Aromatic loops against a charged strand: a nanobody on a YopX-domain protein

A protein face that is greasy in one place and charged in the next asks two things of a binder at once. The target here, a YopX protein domain-containing protein from Bacteroidota, has such a face. Its strands present Trp8, Trp24 and Phe26, with Phe71 on a helix nearby. Around them lie acids (Glu10, Asp14, Glu55, Asp63), a lone Arg12 and a glycine-bearing loop, Gly59 to Ser62. Greasy surface rewards side chains that shed water, while charges and exposed backbone want polar partners.

The binder is a nanobody that reaches the target through three loops, CDR1, CDR2 and CDR3. Both chains are numbered sequentially from their first residue. Every structure and every verdict on binding below comes from computation, not from experiment.

Target sequence: MKYFKRHWDENRGDQYEIWGKSVWFFETGNNGEVLRQIEVYENGKILKYDNQNLEDEFGGLSDQNLDLSEFENYSIDKDEFENKWK

Starting nanobody, the first template: QVQLVESGGALVQPGGSLRLSCAASGFISRNSIMRWYRQAPGKEREWVAGMMMRTGSASYEDSVKGRFTISRDDARNTVYLQMNSLKPEDTAVYYCNVVFFGQYWGQGTQVTVSS

Folding the sequences together gives this model.
Amino acid sequence: MKYFKRHWDENRGDQYEIWGKSVWFFETGNNGEVLRQIEVYENGKILKYDNQNLEDEFGGLSDQNLDLSEFENYSIDKDEFENKWK
Amino acid sequence: QVQLVESGGALVQPGGSLRLSCAASGFISRNSIMRWYRQAPGKEREWVAGMMMRTGSASYEDSVKGRFTISRDDARNTVYLQMNSLKPEDTAVYYCNVVFFGQYWGQGTQVTVSS
């Protein structure tokens, strides 16, 4: 398992624009398949997705593998991810 | 890893219509934001329209509302910009843009609205 944390420096671009920018957390397999995803917005909103909560009215779990070469500098340990998941 | 290719730009008379296409090769996340920008000669690049891919929600710059429509074909990994009631002031190079943490840009397609 691999774990990442990365800033998304754009607002959403939809009716929830006022949520602001976000920080994203990923749990992936070794080939970049996204298993869990957390989105933390500036206004305090938190979205969580996994295989049992694939999507909602705000978005969903990434359906494409992350490009691990673009994410390699954003690695975090499992404990940081788990603390945010819970 | 993502390459974007715009097409559909042409010379058209005022009041005419065009449909621009933005075809993506490679990975496009459902969490991406797809956008259209344009740049007229001597002006800064300006945002025209955007779509949040995960919801399909679309938004438009005020001067194109009611005339331009952004849409998508997920099966072809393609986003469109339907431009109706074209005006000379719509003359510009139109760029496709994808946001997924970073930004990816196409090379643009020229739209010219002239009698």
């Amino acid at each position: 398992m691999k774990y990442f944390k990365r800033h998304w420096d754009e607002n959403r671009g939809d009716q929830y624009e006022i949520w602001g920018k976000s920080v994203w957390f990923f749990e992936t397999g070794n080939n970049g398949e996204v298993l869990r995803q957390i989105e933390v917005y500036e206004n305090g909103k938190i979205l969580k997705y996994d295989n049992q909560n694939l999507e909602d009215e705000f978005g969903g779990l990434s359906d494409q593998n992350l490009d691990l070469s673009e994410f390699e500098n954003y690695s975090i340990d499992k404990d940081e991810f788990e603390n945010k998941w819970k | 890893q993502v390459q974007l290719v715009e097409s559909g730009g042409a010379l058209v008379q005022p009041g005419g219509s065009l449909r621009l296409s933005c075809a993506a090769s490679g990975f496009i996340s459902r969490n991406s934001i797809m956008r259209w920008y344009r740049q007229a000669p001597g002006k800064e690049r300006e945002w025209v329209a955007g779509m949040m891919m995960r919801t399909g929600s679309a938004s438009y710059e005020d001067s194109v509302k009611g005339r331009f429509t952004i849409s998508r074909d997920d099966a072809r990994n393609t986003v469109y910009l339907q431009m109706n009631s074209l005006k000379p002031e719509d003359t510009a190079v139109y760029y496709c843009n994808v946001v997924f943490f970073g930004q990816y840009w196409g090379q643009g397609t020229q739209v010219t609205v002239s009698s």

The first round puts leucine in place of Phe100 and arginine in place of Tyr104, both in CDR3. Phe100 lies against the target's Trp8, Leu66 and Phe71, and Tyr104 hydrogen-bonds to its Glu70. Predicted affinity decreases sharply, and the template stays. The model settles on no reliable placement for either new residue, so contacts cannot explain the drop. Losing an aromatic ring beside Trp8 is one plausible cause.

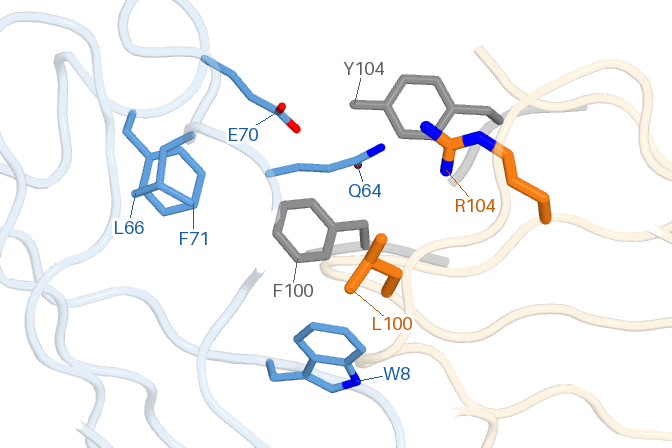
Leucine in place of Phe100 and arginine in place of Tyr104, with old side chains gray, new ones orange and the target's Trp8, Leu66, Glu70 and Phe71 among those in blue. Here and below, any dashes link polar atoms that lie close in one sampled model; the text follows the consensus of the predictions, so the two can differ.

The next round places phenylalanine at two sites, in place of Ile33 in CDR1 and of Tyr104 in CDR3. Ile33 rests on the target's Trp8; Tyr104 bonds to Glu70. The pair is predicted to bind more weakly, and the template is kept. Phe33 reaches Trp8, Arg12, Gly13 and Asp14, but the pose shifts, and the binder's Asn31 loses Trp24 and Ser62. Phe104 has no hydroxyl and holds nothing steadily. The larger ring at 33 probably gains its contacts at its neighbors' expense.

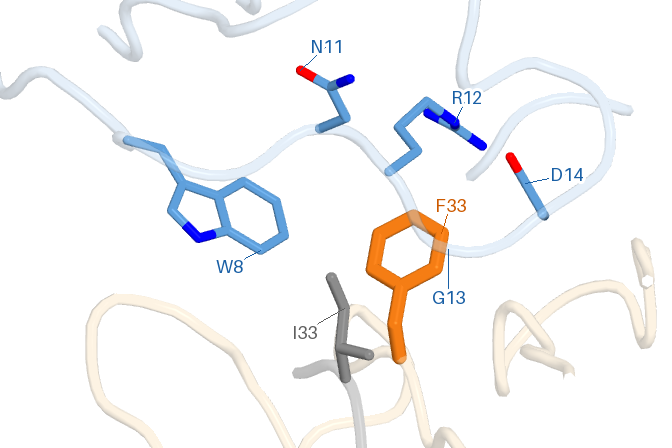
Phenylalanine in place of Ile33, near the target's Trp8, Arg12, Gly13 and Asp14.

Now lysine stands in place of Asn31 in CDR1, and leucine in place of Phe101 in CDR3. Asn31 touches the target's Trp24 and hydrogen-bonds to Ser62 and the backbone of Gly60. Phe101 sits among Arg6, His7, Trp8, Trp24, Phe26 and Phe71. Computed binding goes down a long way, so the template is unchanged. No dependable pose emerges. Leucine's smaller, non-aromatic side chain may fill that aromatic cluster poorly, though lysine could share the blame.

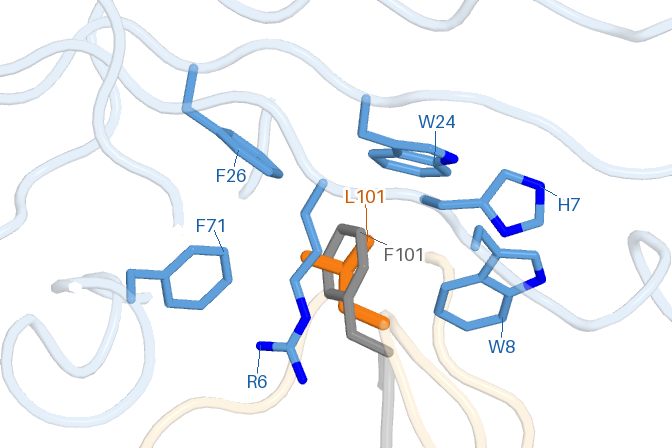
Leucine in place of Phe101, beside the target's Trp8, Trp24, Phe26 and Phe71.

Two CDR2 substitutions follow: tyrosine in place of Met52 and tyrosine in place of Arg54. Met52 lies on the target's Arg12 and Asp14. Arg54 pairs with Glu39, bonds to Tyr41 and touches Trp24 and Gly59, but sits close to the like-charged Arg12. Predicted affinity increases plainly, and this design becomes the template. Tyr52 keeps Arg12 and Asp14; Tyr54 hydrogen-bonds to Glu55 and rests on Gly59 and Gly60. Tyrosine's ring and hydroxyl likely suit this mixed surface, but the gain belongs to the pair.

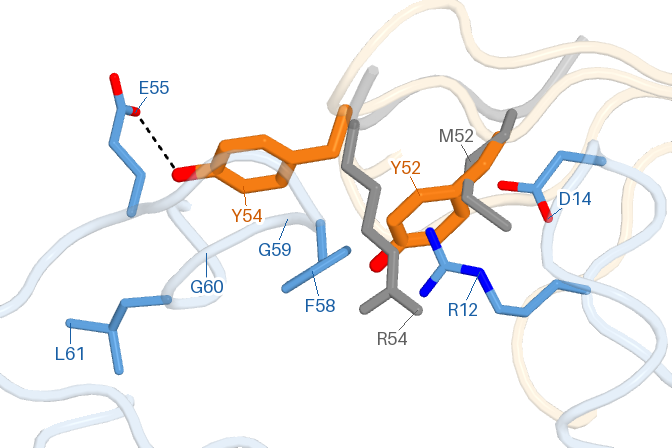
Tyrosines in place of Met52 and Arg54, near the target's Arg12, Asp14, Glu55, Gly59 and Gly60.

From this template, a round sets isoleucine in place of Arg30 in CDR1 and threonine in place of Ser59 in CDR2. Arg30 lies against the target's Asp63, and Ser59 hydrogen-bonds to the backbone of Gly13. By the model, binding is about as likely as before, and the template holds. Ile30 still touches Asp63, adds Gly60 and bonds to Asp63 through its own backbone, while Thr59 only grazes its surroundings. That backbone bond may help offset the lost charge.

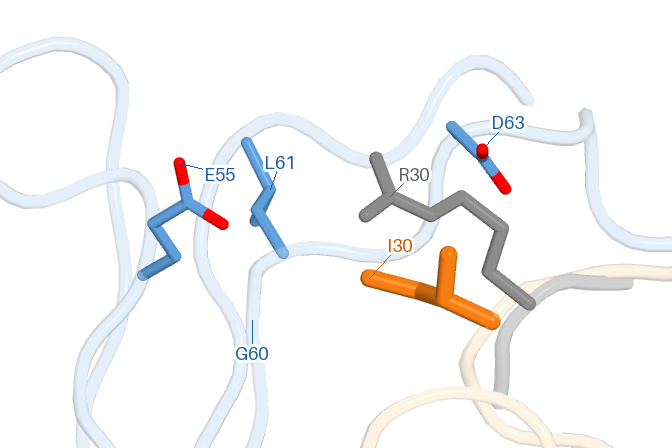
Isoleucine in place of Arg30, near the target's Glu55, Gly60, Leu61 and Asp63.

In the following round, threonine takes the place of Phe27 in CDR1 and tyrosine the place of Phe101. Phe27 rests on the target's Gln64, and Phe101 still occupies its aromatic cluster. The model makes the pair far less likely to bind, and the template stands. Thr27 keeps Gln64, but Tyr101 loses His7, Trp24 and Phe26, keeping Arg6, Trp8 and Phe71 and gaining Glu70. The added hydroxyl is probably unwelcome among greasy side chains.

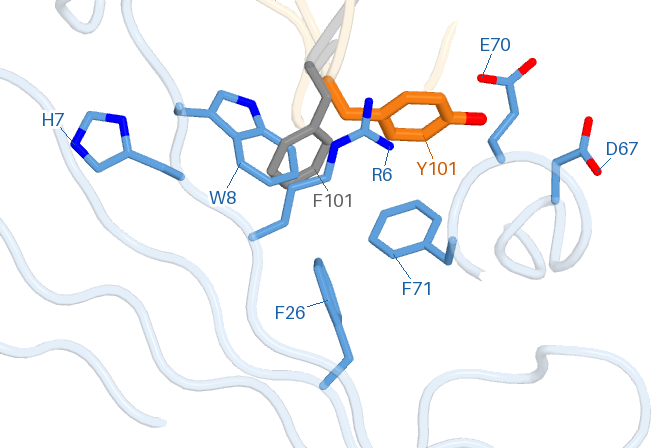
Tyrosine in place of Phe101, with the target's Arg6, Trp8, Phe26, Glu70 and Phe71.

Lysine in place of Tyr54 then joins leucine in place of Phe101. Tyr54 bonds to the target's Glu55 and covers Gly59 and Gly60; Phe101 touches both tryptophans, Phe26 and Phe71. Computed binding goes down heavily, leaving the template as it was. With no trustworthy pose, the contacts are silent. Leucine's poorer match to the aromatic cluster is again a candidate reason, but lysine is not cleared.

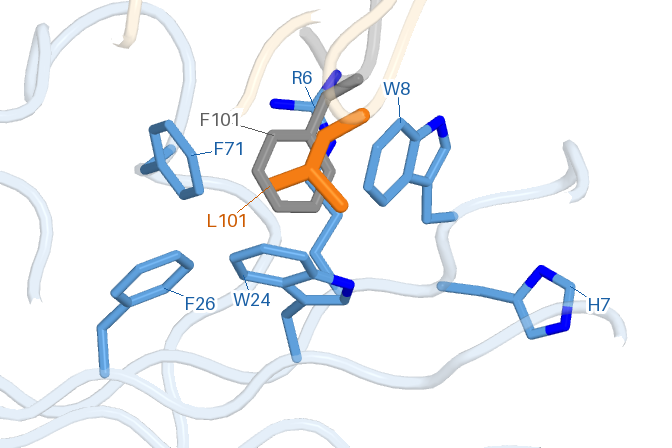
Leucine in place of Phe101 in the newer template, near the target's Trp8, Trp24, Phe26 and Phe71.

The next round brings in threonine twice, in place of Ile33 in CDR1 and of Ala58 in CDR2. Ile33 touches the target's Trp8 and Arg12, while Ala58 makes no lasting contact. The design is predicted to bind more tightly, by a plain margin, and becomes the template. Thr33 hydrogen-bonds to the backbone of Arg12 and touches Gly13. Backbone-to-backbone bonds now link residue 58 to Gln15 and Met51 to Gly13. A small polar side chain at 33 probably suits the exposed loop better than a greasy one, though the two changes are not separated.

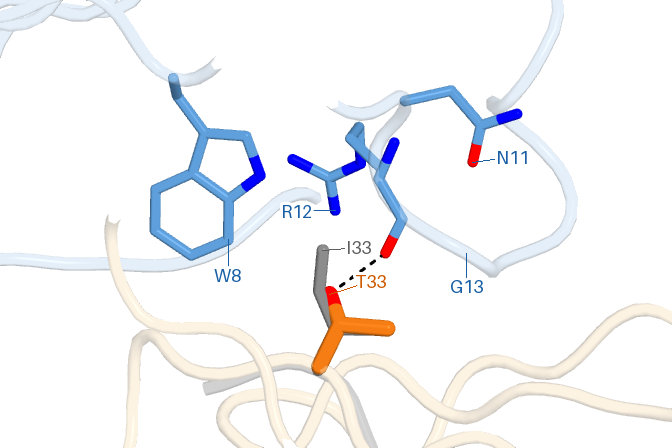
Threonine in place of Ile33, near the target's Trp8, Arg12 and Gly13.

Arginine in place of Tyr54 comes next, with asparagine in place of Gly102 in CDR3. Tyr54 bonds to the target's Glu55 and the backbone of Leu61 and lies on Gly59 and Gly60; Gly102 only brushes Arg6. Predicted affinity hardly moves, and the template remains. Arg54 forms a salt bridge with Glu55 and keeps the glycines and Leu61, while Asn102 bonds to Arg6 and Glu70. One polar link to Glu55 seems to stand in for another.

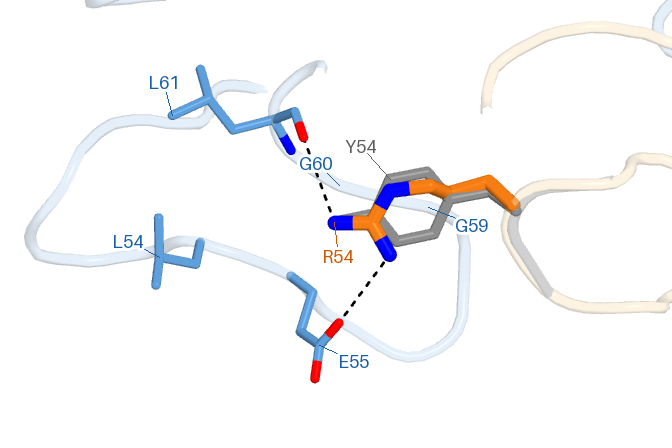
Arginine in place of Tyr54, near the target's Glu55, Gly59, Gly60 and Leu61.

Another round has tryptophan in place of Asn31 and histidine in place of Met51 in CDR2. Asn31 touches the target's Trp24 and Ser62 and bonds to the backbone of Gly60; Met51 bonds backbone to backbone with Gly13. The pair is predicted to bind far more weakly, and the template is retained. No pose can be relied on. Tryptophan is much bulkier than asparagine and may not be accommodated here.

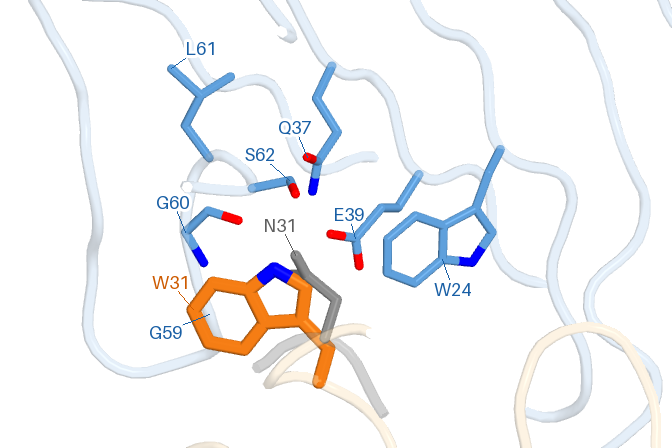
Tryptophan in place of Asn31, near the target's Trp24, Gly60, Leu61 and Ser62.

Arginine then replaces Ser32 in CDR1, and leucine stands in place of Gln103 in CDR3. Ser32 only skims the target's Trp8, while Gln103 hydrogen-bonds to Glu10. Computed binding goes down greatly; the template is not displaced. Arg32 does no more than serine did, Leu103 still touches Glu10, and Phe27 loses Gln64. Leucine's side chain cannot hydrogen-bond to the acid, which probably contributes.

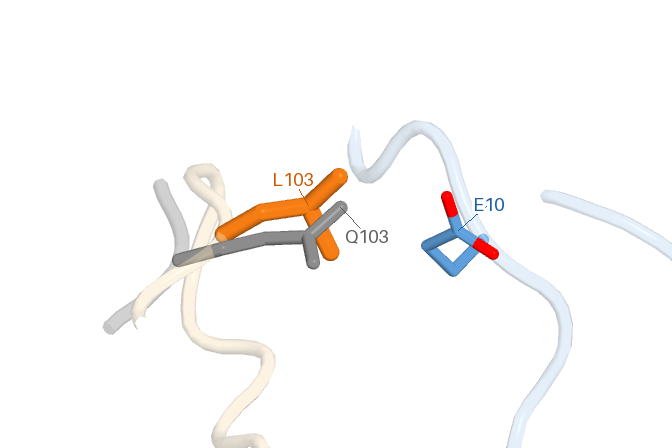
Leucine in place of Gln103, beside the target's Glu10.

Histidine in place of Asn31 is paired with arginine in place of Ser59. Asn31 holds the target's Trp24, Ser62 and the Gly60 backbone, and Ser59 touches Asp14. The design is less likely to bind, by the model, and the template continues. Yet His31 keeps all of Asn31's contacts and adds a bond to Gln37, and Arg59 reaches Asp14, Gln15 and Glu17. The backbone link between Met51 and Gly13 is lost, but the contacts do not really explain the decline.

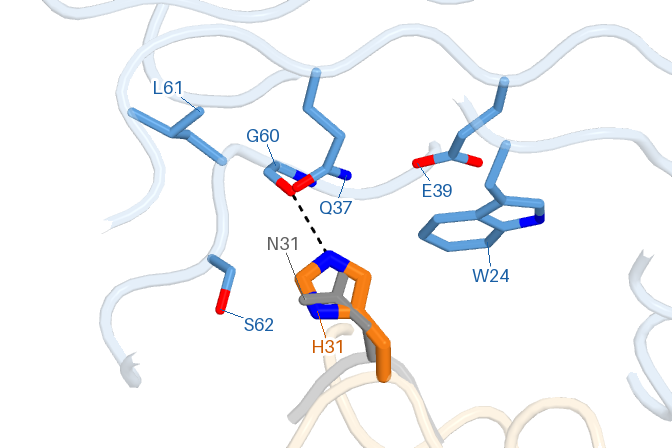
Histidine in place of Asn31, near the target's Trp24, Gln37, Gly60 and Ser62.

The next pair is threonine in place of Ser32 and isoleucine in place of Gly50 in CDR2. Both old residues make only marginal contact, Ser32 with the target's Trp8 and Gly50 with Gly13. Predicted affinity decreases severely, and the template persists. No pose is reliable enough to say why. Isoleucine's bulk in place of glycine may be hard to fit.

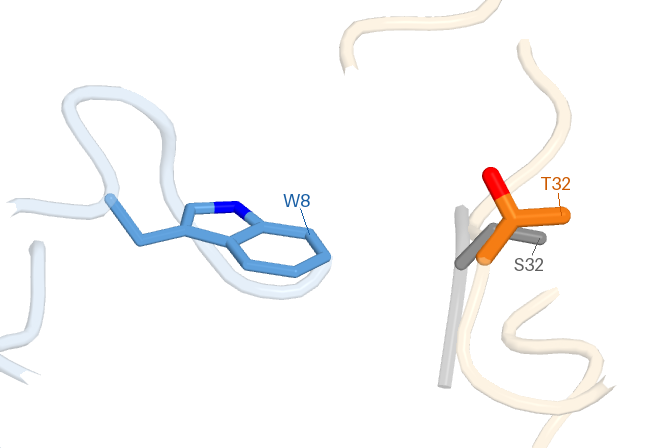
Threonine in place of Ser32, laid onto the earlier design's pose beside the target's Trp8.

A further round tests isoleucine in place of Arg35 in CDR1 and leucine in place of Tyr54. Arg35 forms a salt bridge with the target's Glu10; Tyr54 bonds to Glu55 and the Leu61 backbone and covers Gly59 and Gly60. Computed binding falls far, so the template stays put. Ile35 finds no steady partner, and Leu54 keeps only the two glycines. Both replacements lack the polar groups that served the acids, a likely cause.

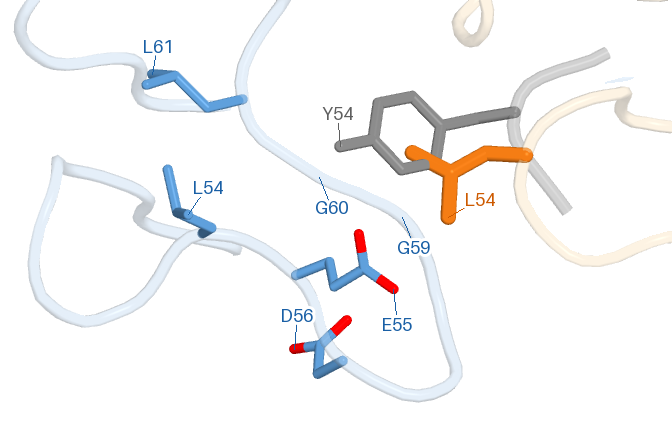
Leucine in place of Tyr54, near the target's Glu55, Gly59, Gly60 and Leu61.

Serine in place of Asn31 now accompanies arginine in place of Tyr54. The old residues hold neighboring parts of the target, Asn31 at Trp24, Gly60 and Ser62, and Tyr54 at Glu55, Gly59, Gly60 and Leu61. The pair is predicted to bind much more weakly, and the template survives. No pose is dependable. Arg54 was tolerated beside Asn102, so suspicion leans toward serine, whose shorter side chain may not reach as asparagine's does.

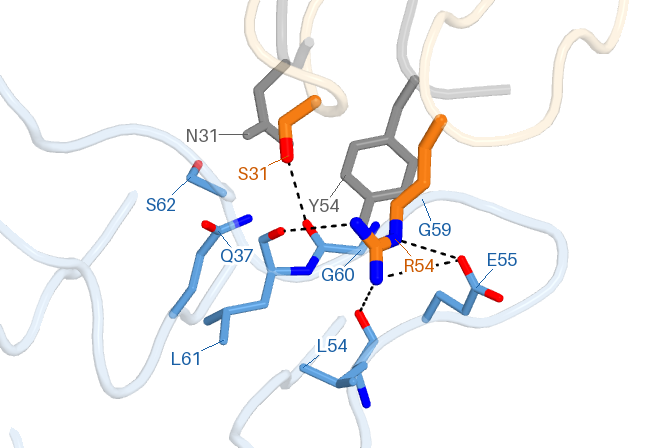
Serine in place of Asn31 and arginine in place of Tyr54, near the target's Glu55, Gly59, Gly60 and Ser62.

Leucine next appears twice, in place of Phe27 and of Phe100. In this template Phe27 touches the target's Gln64 and Phe100 lies on Trp8. Computed binding goes down plainly, and the template is kept. Leu27 still touches Gln64. Leu100 has only a bond from its own backbone to Trp8, and Arg30 loses its salt bridge with Asp63. The missing ring at 100 is a reasonable suspect.

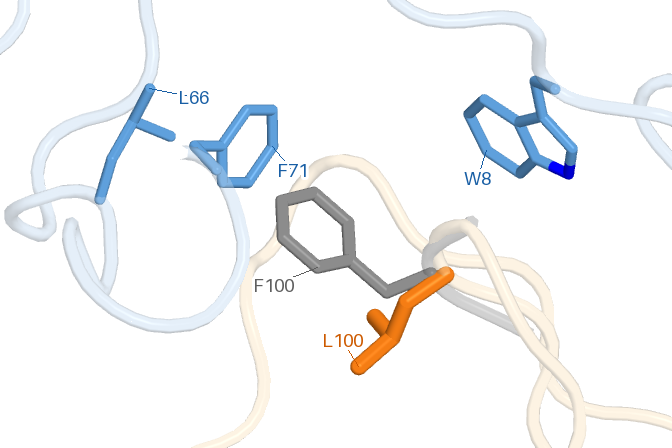
Leucine in place of Phe100, near the target's Trp8, Leu66 and Phe71.

Two neighbors in CDR3 change together: serine in place of Val99 and tryptophan in place of Phe100. Val99 touches the target's Trp8 and Glu10, and Phe100 touches Trp8. Predicted affinity is practically level, so the template does not change. Ser99 hydrogen-bonds to Trp8, and Trp100 spreads over Trp8, Trp24, Phe26 and Leu66, while Arg30 again loses its salt bridge. A large aromatic side chain evidently can be modelled here, perhaps with gains and losses canceling.

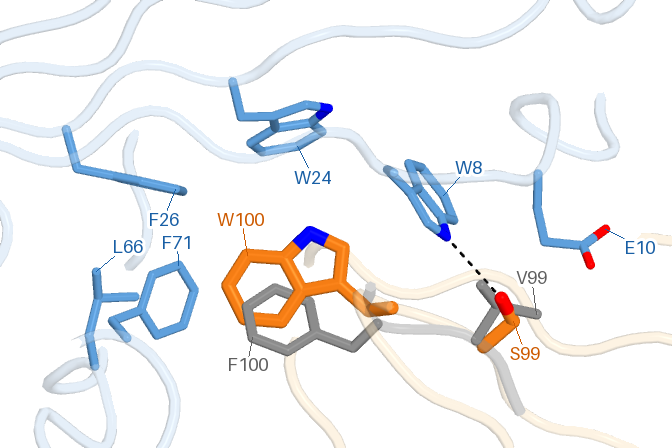
Serine in place of Val99 and tryptophan in place of Phe100, near the target's Trp8, Glu10, Trp24, Phe26 and Leu66.

Glycine in place of Ser32 comes with methionine in place of Phe100. Ser32 barely meets the target's Trp8, on which Phe100 rests. The model makes binding far less likely, and the template endures. Gly32 changes little in contact, but Met100 merely grazes Trp8, and Phe101 loses His7. Methionine is greasy but not aromatic, which may be its shortcoming.

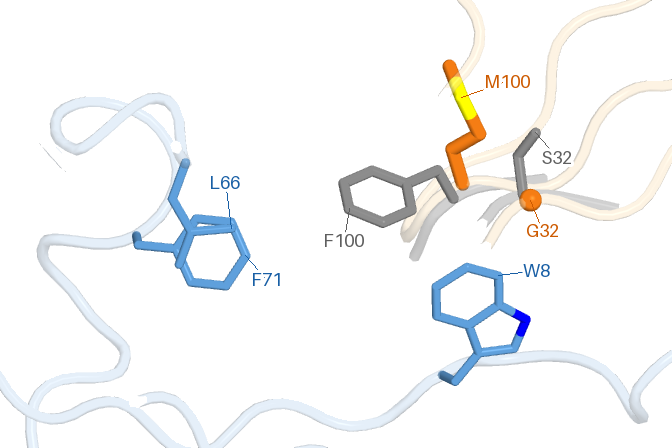
Glycine in place of Ser32 and methionine in place of Phe100, near the target's Trp8, Leu66 and Phe71.

Aspartate in place of Tyr52 is joined by histidine in place of Tyr54. Tyr52 lies on the target's Arg12 and Asp14; Tyr54 serves Glu55, Gly59, Gly60 and Leu61. Predicted affinity decreases drastically, and the template is again unchanged. No firm pose is available. Aspartate would bring a negative charge near Asp14, a possible penalty, although Arg12 is close as well.

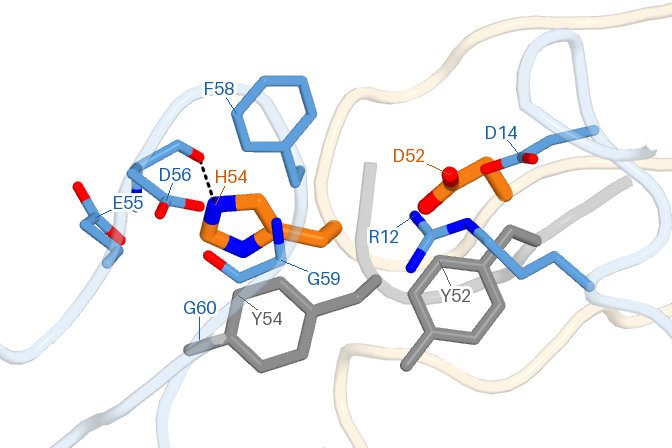
Aspartate in place of Tyr52 and histidine in place of Tyr54, near the target's Arg12, Asp14, Glu55, Gly59 and Gly60.

With every round told, the best design is the standing template, which carries Tyr52, Tyr54, Thr33 and Thr58. It is predicted to bind far more tightly than the starting nanobody, and its modelled interface is confident.

Best design: QVQLVESGGALVQPGGSLRLSCAASGFISRNSTMRWYRQAPGKEREWVAGMYMYTGSTSYEDSVKGRFTISRDDARNTVYLQMNSLKPEDTAVYYCNVVFFGQYWGQGTQVTVSS

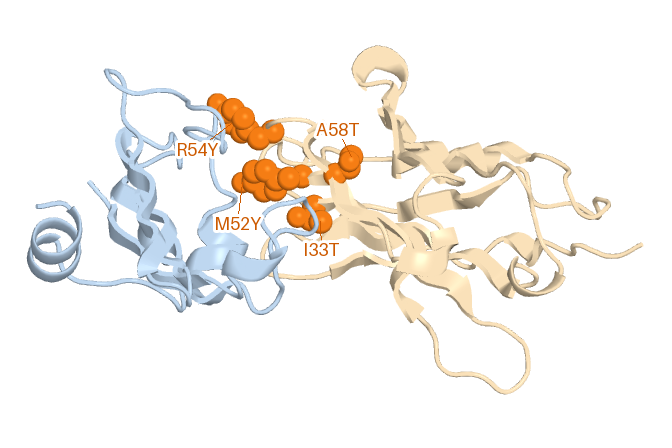
The whole complex, target pale blue and binder pale orange, with the side chains that differ from the start shown as orange spheres.

What this target wants, as far as the predictions go, is an aromatic core with polar loops around it. Binder position 101 carries the core and favors phenylalanine: leucine and tyrosine both accompany steep losses, though always beside another change. Position 100 also favors a broad aromatic. Tryptophan holds level there, while leucine and methionine appear only in designs that fall.

Around the core, the predictions favor asparagine at 31, where lysine, tryptophan, histidine and serine all coincide with losses. They favor a small polar threonine over isoleucine or phenylalanine at 33, and polar partners for Glu10, namely Arg35 and Gln103. In CDR2, tyrosine at 52 suits Arg12 and Asp14. Position 54 wants a side chain that can serve Glu55 and lie over the glycines. Tyrosine does this and arginine can, while lysine, leucine and histidine occur only in failing pairs. Positions 30, 59, 99 and 102 look more forgiving, each having taken a change without loss in some pairing, although arginine at 59 came with a decline.

The things to avoid are non-aromatic side chains at 100 and 101, a hydroxyl at 101, and the loss of polar partners facing the acids. Changes at Ser32 also deserve caution: arginine, threonine and glycine all accompany large drops, and its slight contact does not explain why. Because every round changed two residues, these are leanings rather than proofs, and a single substitution at each position would be the clearest next test.